Designing a minibinder against a diguanylate cyclase

This site on a Sphingomonadaceae diguanylate cyclase poses a mixed chemical problem. A strand offers backbone groups in need of hydrogen-bond partners, the helix beside it presents greasy side chains, and charged residues surround both. A binder has to cover the nonpolar surface without stranding polar groups away from water.

The target sequence is: MKQHAYNDVLTGLSNRRFFVESLEERVARCRRYGDNCAVLFLDVDKLKTINDEHGHAAGDALLVRLAEMLKTYTRTTDVVARIGGDEFGLLLDHLNADQVVDKIHFLIEQFGLEKLVHEGKILPLAASIGYCFVGPQDTTEGLMSRADASMYRAKGKSE

The 64-residue starting binder is: MKEIVFSINNKVFTLKFSVEKDENSKDYKDYAYYYVEIQFTEEPTEEEKEELRKKFREFFKELL

A model of the two together, with the target as the first chain:
Amino acid sequence: MKQHAYNDVLTGLSNRRFFVESLEERVARCRRYGDNCAVLFLDVDKLKTINDEHGHAAGDALLVRLAEMLKTYTRTTDVVARIGGDEFGLLLDHLNADQVVDKIHFLIEQFGLEKLVHEGKILPLAASIGYCFVGPQDTTEGLMSRADASMYRAKGKSE
Amino acid sequence: MKEIVFSINNKVFTLKFSVEKDENSKDYKDYAYYYVEIQFTEEPTEEEKEELRKKFREFFKELL
Repeated sequence: MKQHAYNDVLTGLSNRRFFVESLEERVARCRRYGDNCAVLFLDVDKLKTINDEHGHAAGDALLVRLAEMLKTYTRTTDVVARIGGDEFGLLLDHLNADQVVDKIHFLIEQFGLEKLVHEGKILPLAASIGYCFVGPQDTTEGLMSRADASMYRAKGKSE
Repeated sequence: MKEIVFSINNKVFTLKFSVEKDENSKDYKDYAYYYVEIQFTEEPTEEEKEELRKKFREFFKELL
């Protein structure tokens, strides 16, 4: 089965490999047709603390719940992927900058209103969200490096 | 970093939030970087959720 080649077993989302390949396609579309695509990177901060205080099952439940929320509030044609242990990537097509910002605010609102509960306890959510648009000068490698830089910056802020 | 605390019917909702923009972006909106921390003490009712939605939207408008 090719599911494991492109899917994350825990969350059922697309994996990093699928995300990178999908991003390559968007970079090509941007160059050829001028299509815009927003790339979002979301890191779950303090996941180790949640695991240490509430157990690894709690951390897994948080990741599964977050994945469900991300899928619920994106289109089936968007790409939603878990690209690392505590990292998610989104590719959102056909949105301008104001719409991307509105989407981010909407997601934060929904995270704040959704019950993130494991074994009767409400788990706190801490996240770092970065975004950029695919531009005519971008490469897939450059965009993924921005994702890595965002993750590093987020970890520094959580100290 | 900003912290906003909402109290509705003795339920407490806390949002910690910051946003940074990469000033090196010239032709594209590169890197808007959001930190968010959310917690609450008790699940809101549907009426309370609607009030919280309004407060979140007011809060985000003030940051923009």

The starting design pairs its third strand with the target's strand and lays its helix against the target's helix. All structures here are computed, and each outcome reflects how a structure prediction model rates the interface, with nothing measured. Every change is to the binder, and each step is compared with the current lead, initially the starting design.

Step 1. S18W decreases predicted affinity. S18, on the binder's second strand, has no steady contact with the target, and with tryptophan there the complex cannot be placed reliably. No lost contact explains this, though the large ring may disturb the binder's own sheet.

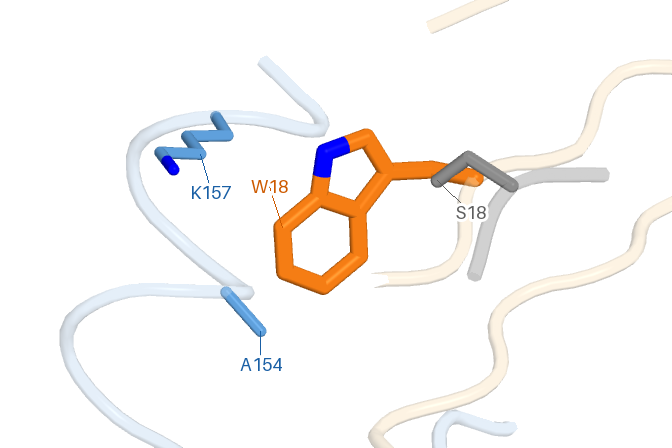
S18W near target A154 and K157, with the old side chain gray, the new one orange and target residues blue. Dashes in these pictures mark polar contacts in a single prediction; a bond that most other predictions lack is treated as absent in the text.

Step 2. With D30H+Y34R, the modelled interface deteriorates. Binder D30 is a loop residue that only grazes target Y131 and F133. Y34, on the third strand, rests against target I104, I129 and Y131 and forms a backbone hydrogen bond with I129. Arginine would bring charge into that nonpolar patch, but the variant's position is uncertain and neither change can be blamed alone.

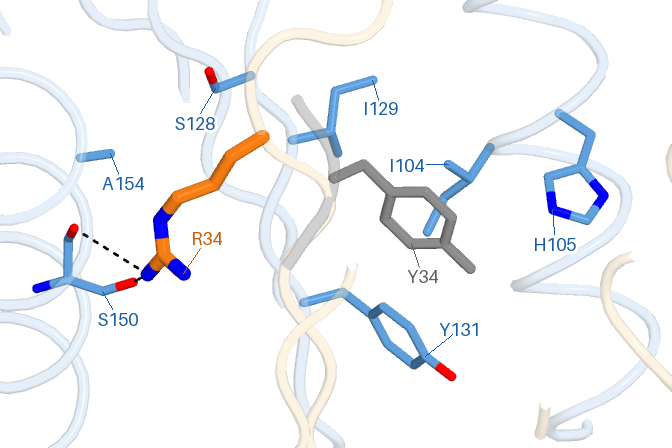
Y34R with target I104, I129 and Y131.

Step 3. Y33V lowers predicted affinity. On the binder's pairing strand, Y33 lies against target S150 and R153. Valine generally suits a strand, yet no dependable binding arrangement emerges. It is probably too short to cover the surface that the ring reaches.

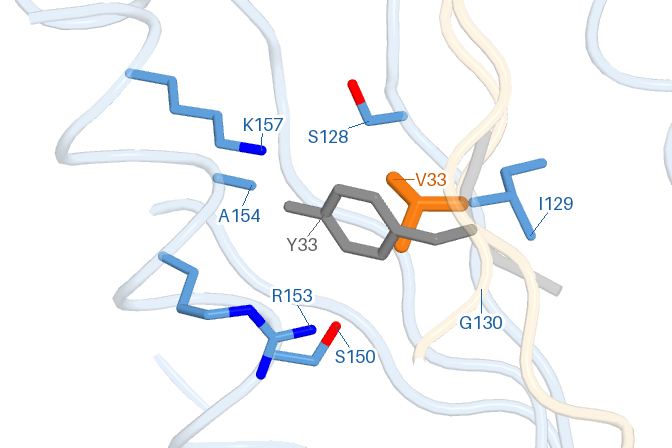
Y33V with target S150, R153 and A154.

Step 4. The modelled interface deteriorates with E43W. From the loop after the binder's third strand, E43 leans on target K115 and forms a salt bridge with it. Tryptophan cannot supply that charge pairing, which may be why the model no longer settles on a placement.

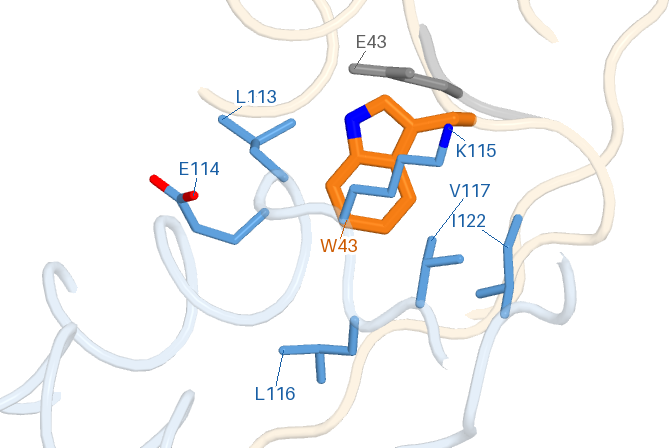
E43W laid onto the earlier design's pose, near target K115, V117 and I122.

Step 5. D30Y reduces predicted affinity. The binder's aspartate only brushes target Y131 and F133, and a tyrosine could in principle stack against those rings. Instead the docking becomes uncertain, a result that such faint original contacts do little to explain.

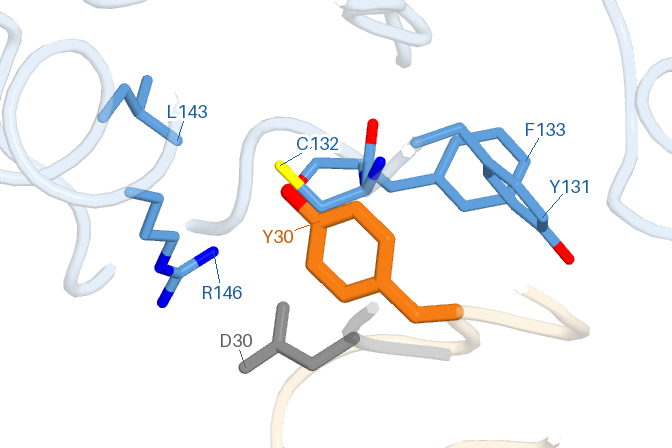
D30Y superimposed on the earlier design's pose, beside target Y131 and F133.

Step 6. For K29F+D30I, predicted affinity falls. Both binder loop residues sit at the fringe of target Y131 and F133, with K29 also skimming C132. Making them hydrophobic yields no credible complex. The loop may need its polar character, although the two effects cannot be separated.

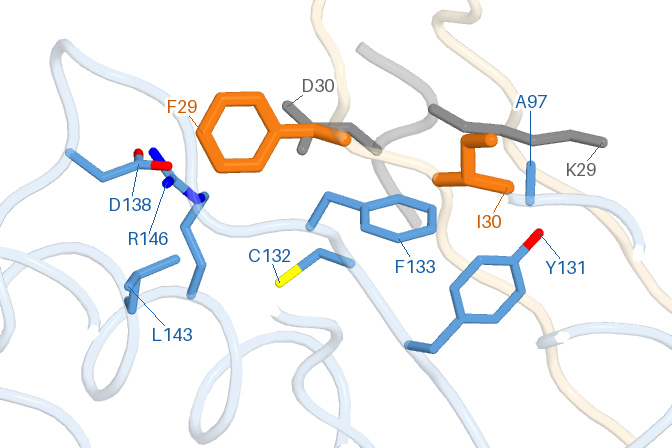
K29F+D30I with target Y131, C132 and F133.

Step 7. F56R makes the modelled interface deteriorate. F56, in the binder's helix, presses against target E109 and L113. Arginine might seem a natural partner for the glutamate, but the model finds no convincing fit. The ring's nonpolar bulk probably matters more between these helices than another charge.

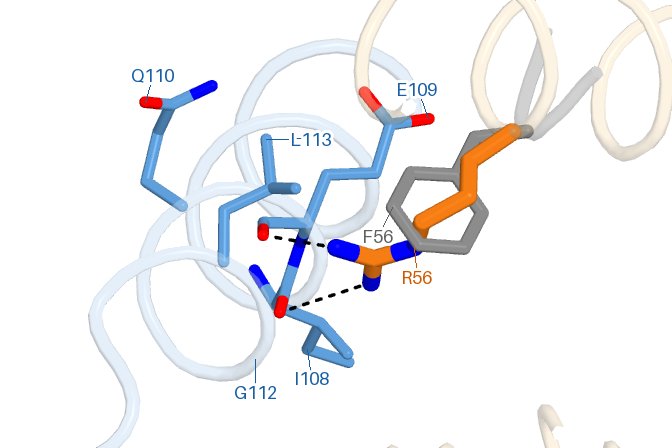
F56R with target I108, E109 and L113.

Step 8. Predicted affinity decreases with E43D+R57Y. Each position holds a salt bridge in the current lead: binder E43 with target K115, and the binder's helical R57 with target E109. Aspartate shortens the reach of one charge and tyrosine removes the other. Either could account for the poorly defined complex.

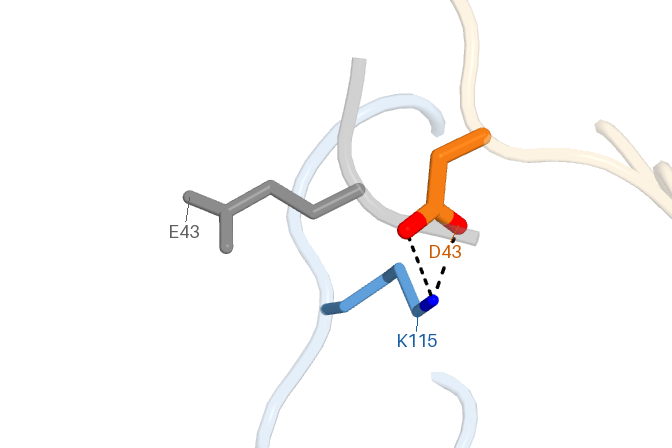
E43D with target K115.

Step 9. I38Y leaves predicted affinity about the same. On the binder's third strand, I38 touches target I108 and G112 and hydrogen-bonds through its backbone to L125. Tyrosine keeps all of this, reaches target F111 and adds a hydrogen bond to the I108 backbone. Meanwhile, binder Y34 loses its side-chain contact with target I129. There is room for a ring but no net benefit, so the change is not kept.

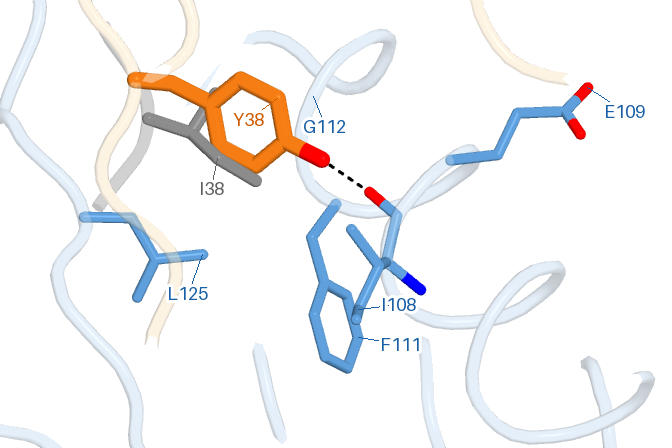
I38Y with target I108, F111, G112 and L125.

Step 10. With I38V, the modelled interface again holds roughly level. Valine retains target G112 and the backbone bond to L125, while trading I108 for F111. Binder F40 picks up target G112, and binder Y34 stops resting on target I129. Position 38 seems tolerant of size, perhaps because the backbone bond survives in each case. The starting design remains the current lead.

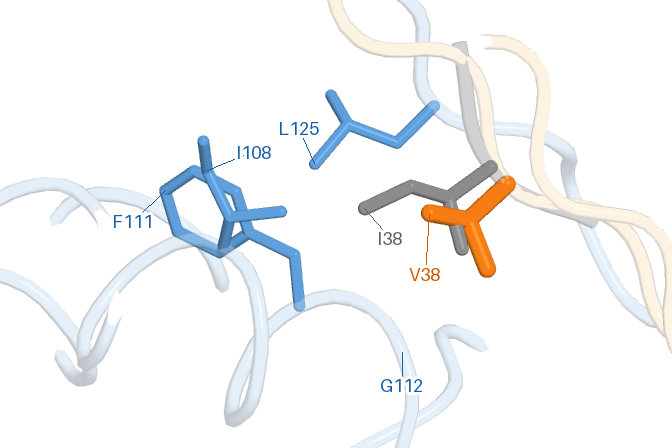
I38V with target I108, F111, G112 and L125.

Step 11. Y34E weakens predicted binding. The binder gives up the ring that covers target I104, I129 and Y131, and no trustworthy complex results. Burying a carboxylate against those side chains would be costly. This isolated change suggests that the patch wants nonpolar cover, which also fits the arginine in step 2.

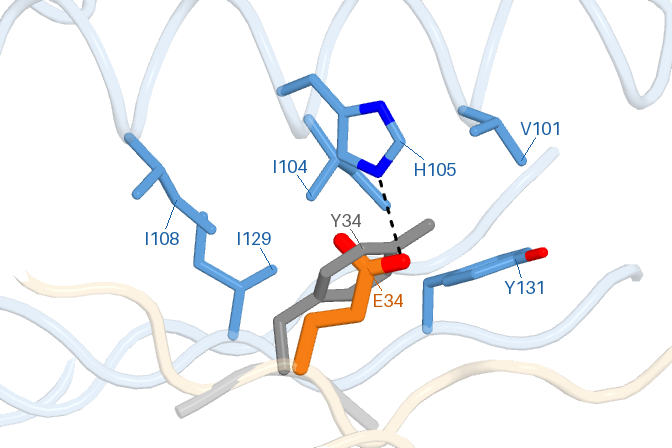
Y34E with target I104, I129 and Y131.

Step 12. Under E43K, the modelled interface deteriorates. The binder's salt bridge to target K115 gives way to a potential meeting of two positive charges, and the placement becomes unreliable. Together with the tryptophan and the less clear-cut aspartate, this suggests that glutamate's charge and length both suit the spot.

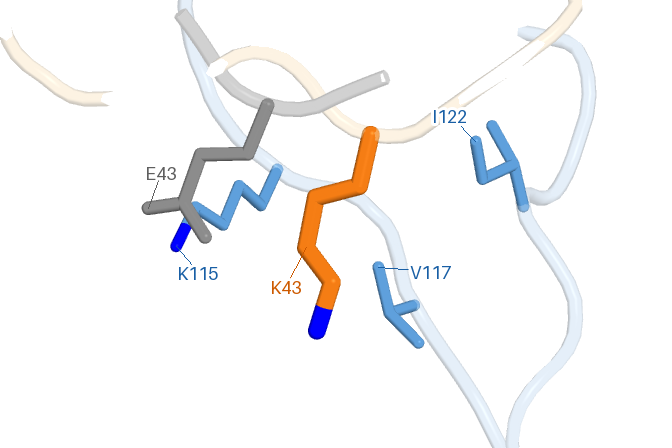
E43K with target K115, V117 and I122.

Step 13. R57D brings a decrease in predicted affinity. Binder R57 pairs with target E109, whereas an aspartate would be expected to repel it. The model cannot position this variant with any certainty. Like the tyrosine in step 8, it removes a positive charge that appears useful here.

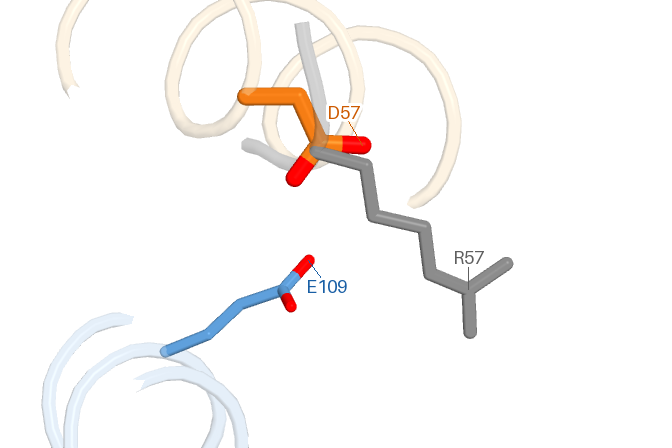
R57D with target E109.

Step 14. E37H+F60Y causes the modelled interface to deteriorate. On the binder's strand, E37 bridges to target K46 and touches A126; on its helix, F60 lies against target H105 and I108. Histidine gives up the negative charge, and tyrosine adds a hydroxyl near nonpolar surface. With no clear binding geometry, their shares of the loss are unknown.

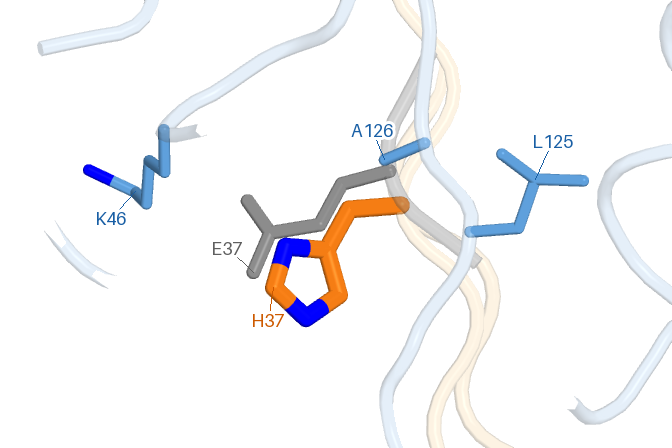
E37H with target K46 and A126.

Step 15. Predicted affinity drops with R53E. In the binder's helix, R53 runs alongside target E109 and L113. Glutamate offers less chain to lay against the leucine and places acid beside acid. Those are plausible reasons why the complex is left unresolved, and they echo the charge reversal at position 57.

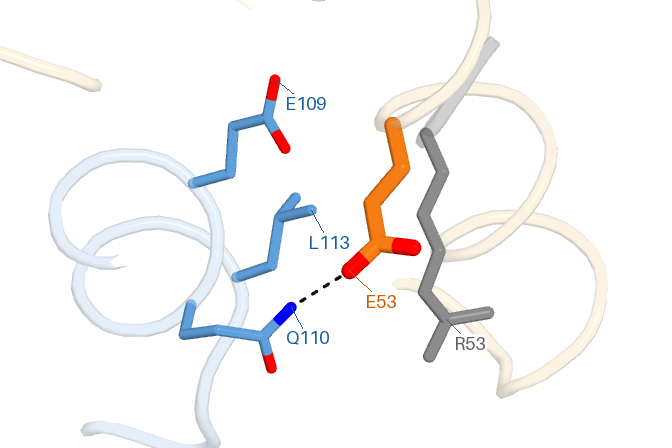
R53E with target E109 and L113.

Step 16. D30E increases predicted affinity. Where the binder's aspartate only grazes target Y131 and F133, glutamate settles against A97 and F133. Binder Y31 gains contact with target C132, while binder L64 eases off target H105. One extra methylene seems to add reach while keeping the charge that histidine, tyrosine and isoleucine lack. This variant becomes the current lead.

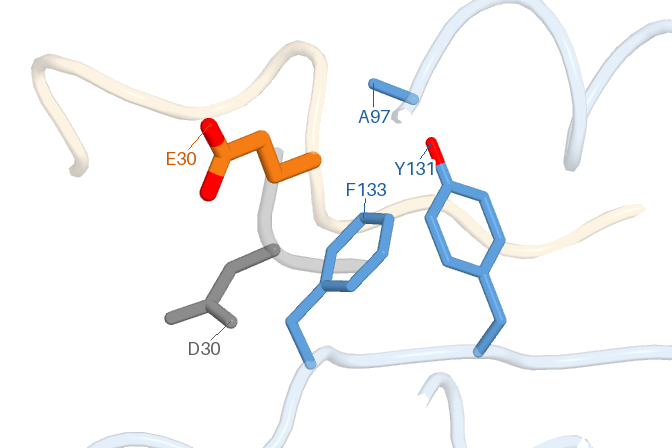
D30E with target A97, Y131 and F133, the old binder laid onto the new pose.

Step 17. With Y31E+L64E, the modelled interface improves. In the binder's loop, Y31 rests on target Y131, C132, R146 and S150, hydrogen-bonding to S150 and the R146 backbone. Glutamate only skims the first three. At the binder's tip, L64 brushes target V101 and H105, and its replacement makes no steady contact. Binder F56 shifts from target L113 to I108. These thinner contacts do not explain the gain, though acids may suit such exposed positions. Both changes are carried forward, with neither credited alone.

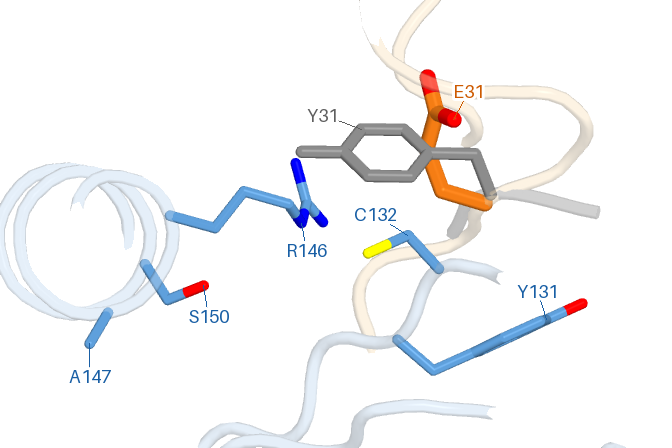
Y31E with target Y131, C132, R146 and S150.

Step 18. F40K raises predicted affinity. At the end of the binder's third strand, phenylalanine lies against target K115 and I122. Lysine keeps I122 and hydrogen-bonds to the backbone of G112 and E114, where the target's helix ends. Helix ends expose carbonyl oxygens, so an amino group plausibly serves as a cap. Binder E43 also gains contact with target I122 and a hydrogen bond to the L116 backbone. Binder F13, Q39 and F56 lose touch with target G112, P124 and I108, respectively. The change joins the current lead.

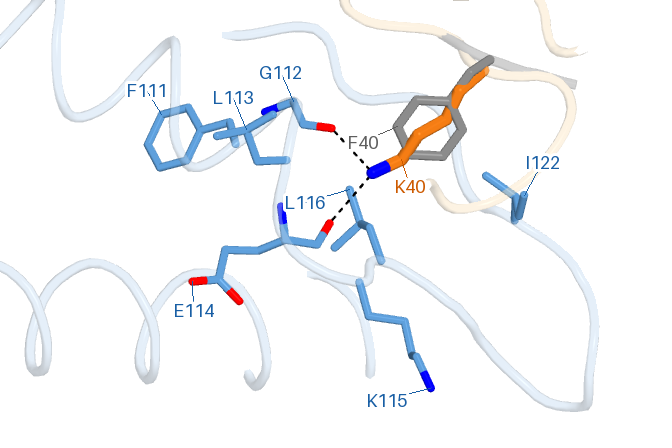
F40K with target G112, E114, K115 and I122.

Step 19. E31K+I38T decreases predicted affinity sharply. Lysine in the binder's loop replaces faint contacts with a hydrogen bond to target S150. Threonine on the strand keeps target G112 and the L125 backbone bond but loses F111. Elsewhere, binder E20 loses its salt bridge to target K157, and the bonds from binder K40 and E43 to the target's G112 and L116 backbones disappear. A positive charge near target R146 or a hydroxyl in a nonpolar spot could be responsible. Neither change is kept.

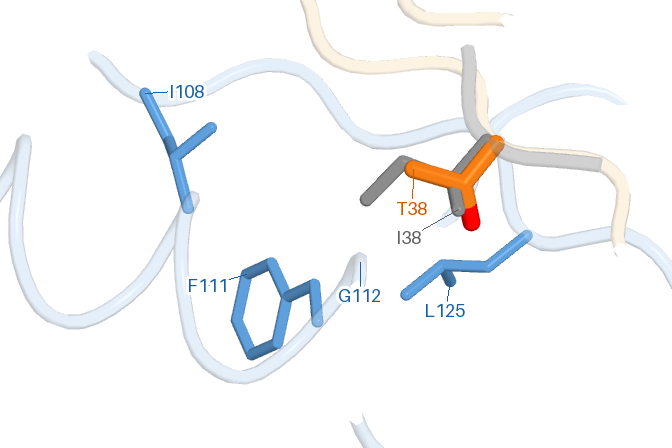
I38T with target I108, F111, G112 and L125.

The best design is the one from step 18, carrying D30E+Y31E+F40K+L64E. Its modelled interface is confident and far better than that of the start.

Its sequence is: MKEIVFSINNKVFTLKFSVEKDENSKDYKEEAYYYVEIQKTEEPTEEEKEELRKKFREFFKELE

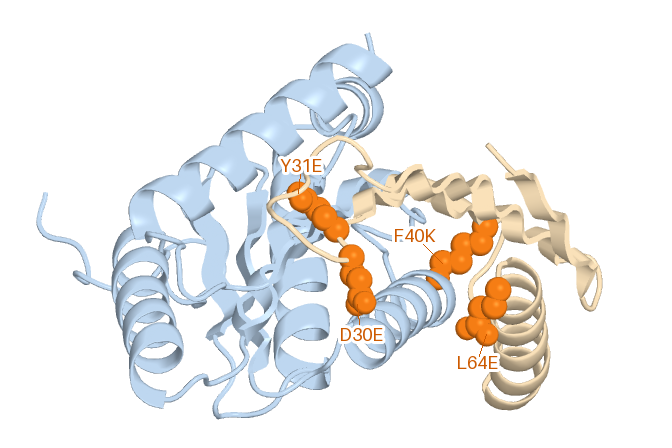
The final complex, with the target pale blue, the binder pale orange and side chains that differ from the start as orange spheres.

So what does this target want? The predictions favor a paired strand, with binder positions 32, 34, 36 and 38 bonding to the backbone of target Y131, I129, A127 and L125. Along it they favor the tyrosines at 33 and 34, the latter covering target I104 and Y131. Position 38 accepts isoleucine, valine or tyrosine. The binder's F56 and F60 supply nonpolar cover for the target's helix, while arginines at 53 and 57 pair with target E109.

Around that core, the predictions favor well-placed polar groups: binder K40 capping the target's helix, E43 beside target K115 and L116, and a glutamate at 30 reaching target A97. Binder E20 and E37 meet target K157 and K46, although neither is tested alone, and the glutamates at 31 and 64 are supported only as a pair.

The modelled results argue against charge at binder positions 34 and 56, acids facing target E109, shrinking Y33, replacing E43, and bulky aromatics at 18 or 30. Extra contacts alone do not guarantee higher predicted affinity, so judge each change by what happens across the whole interface.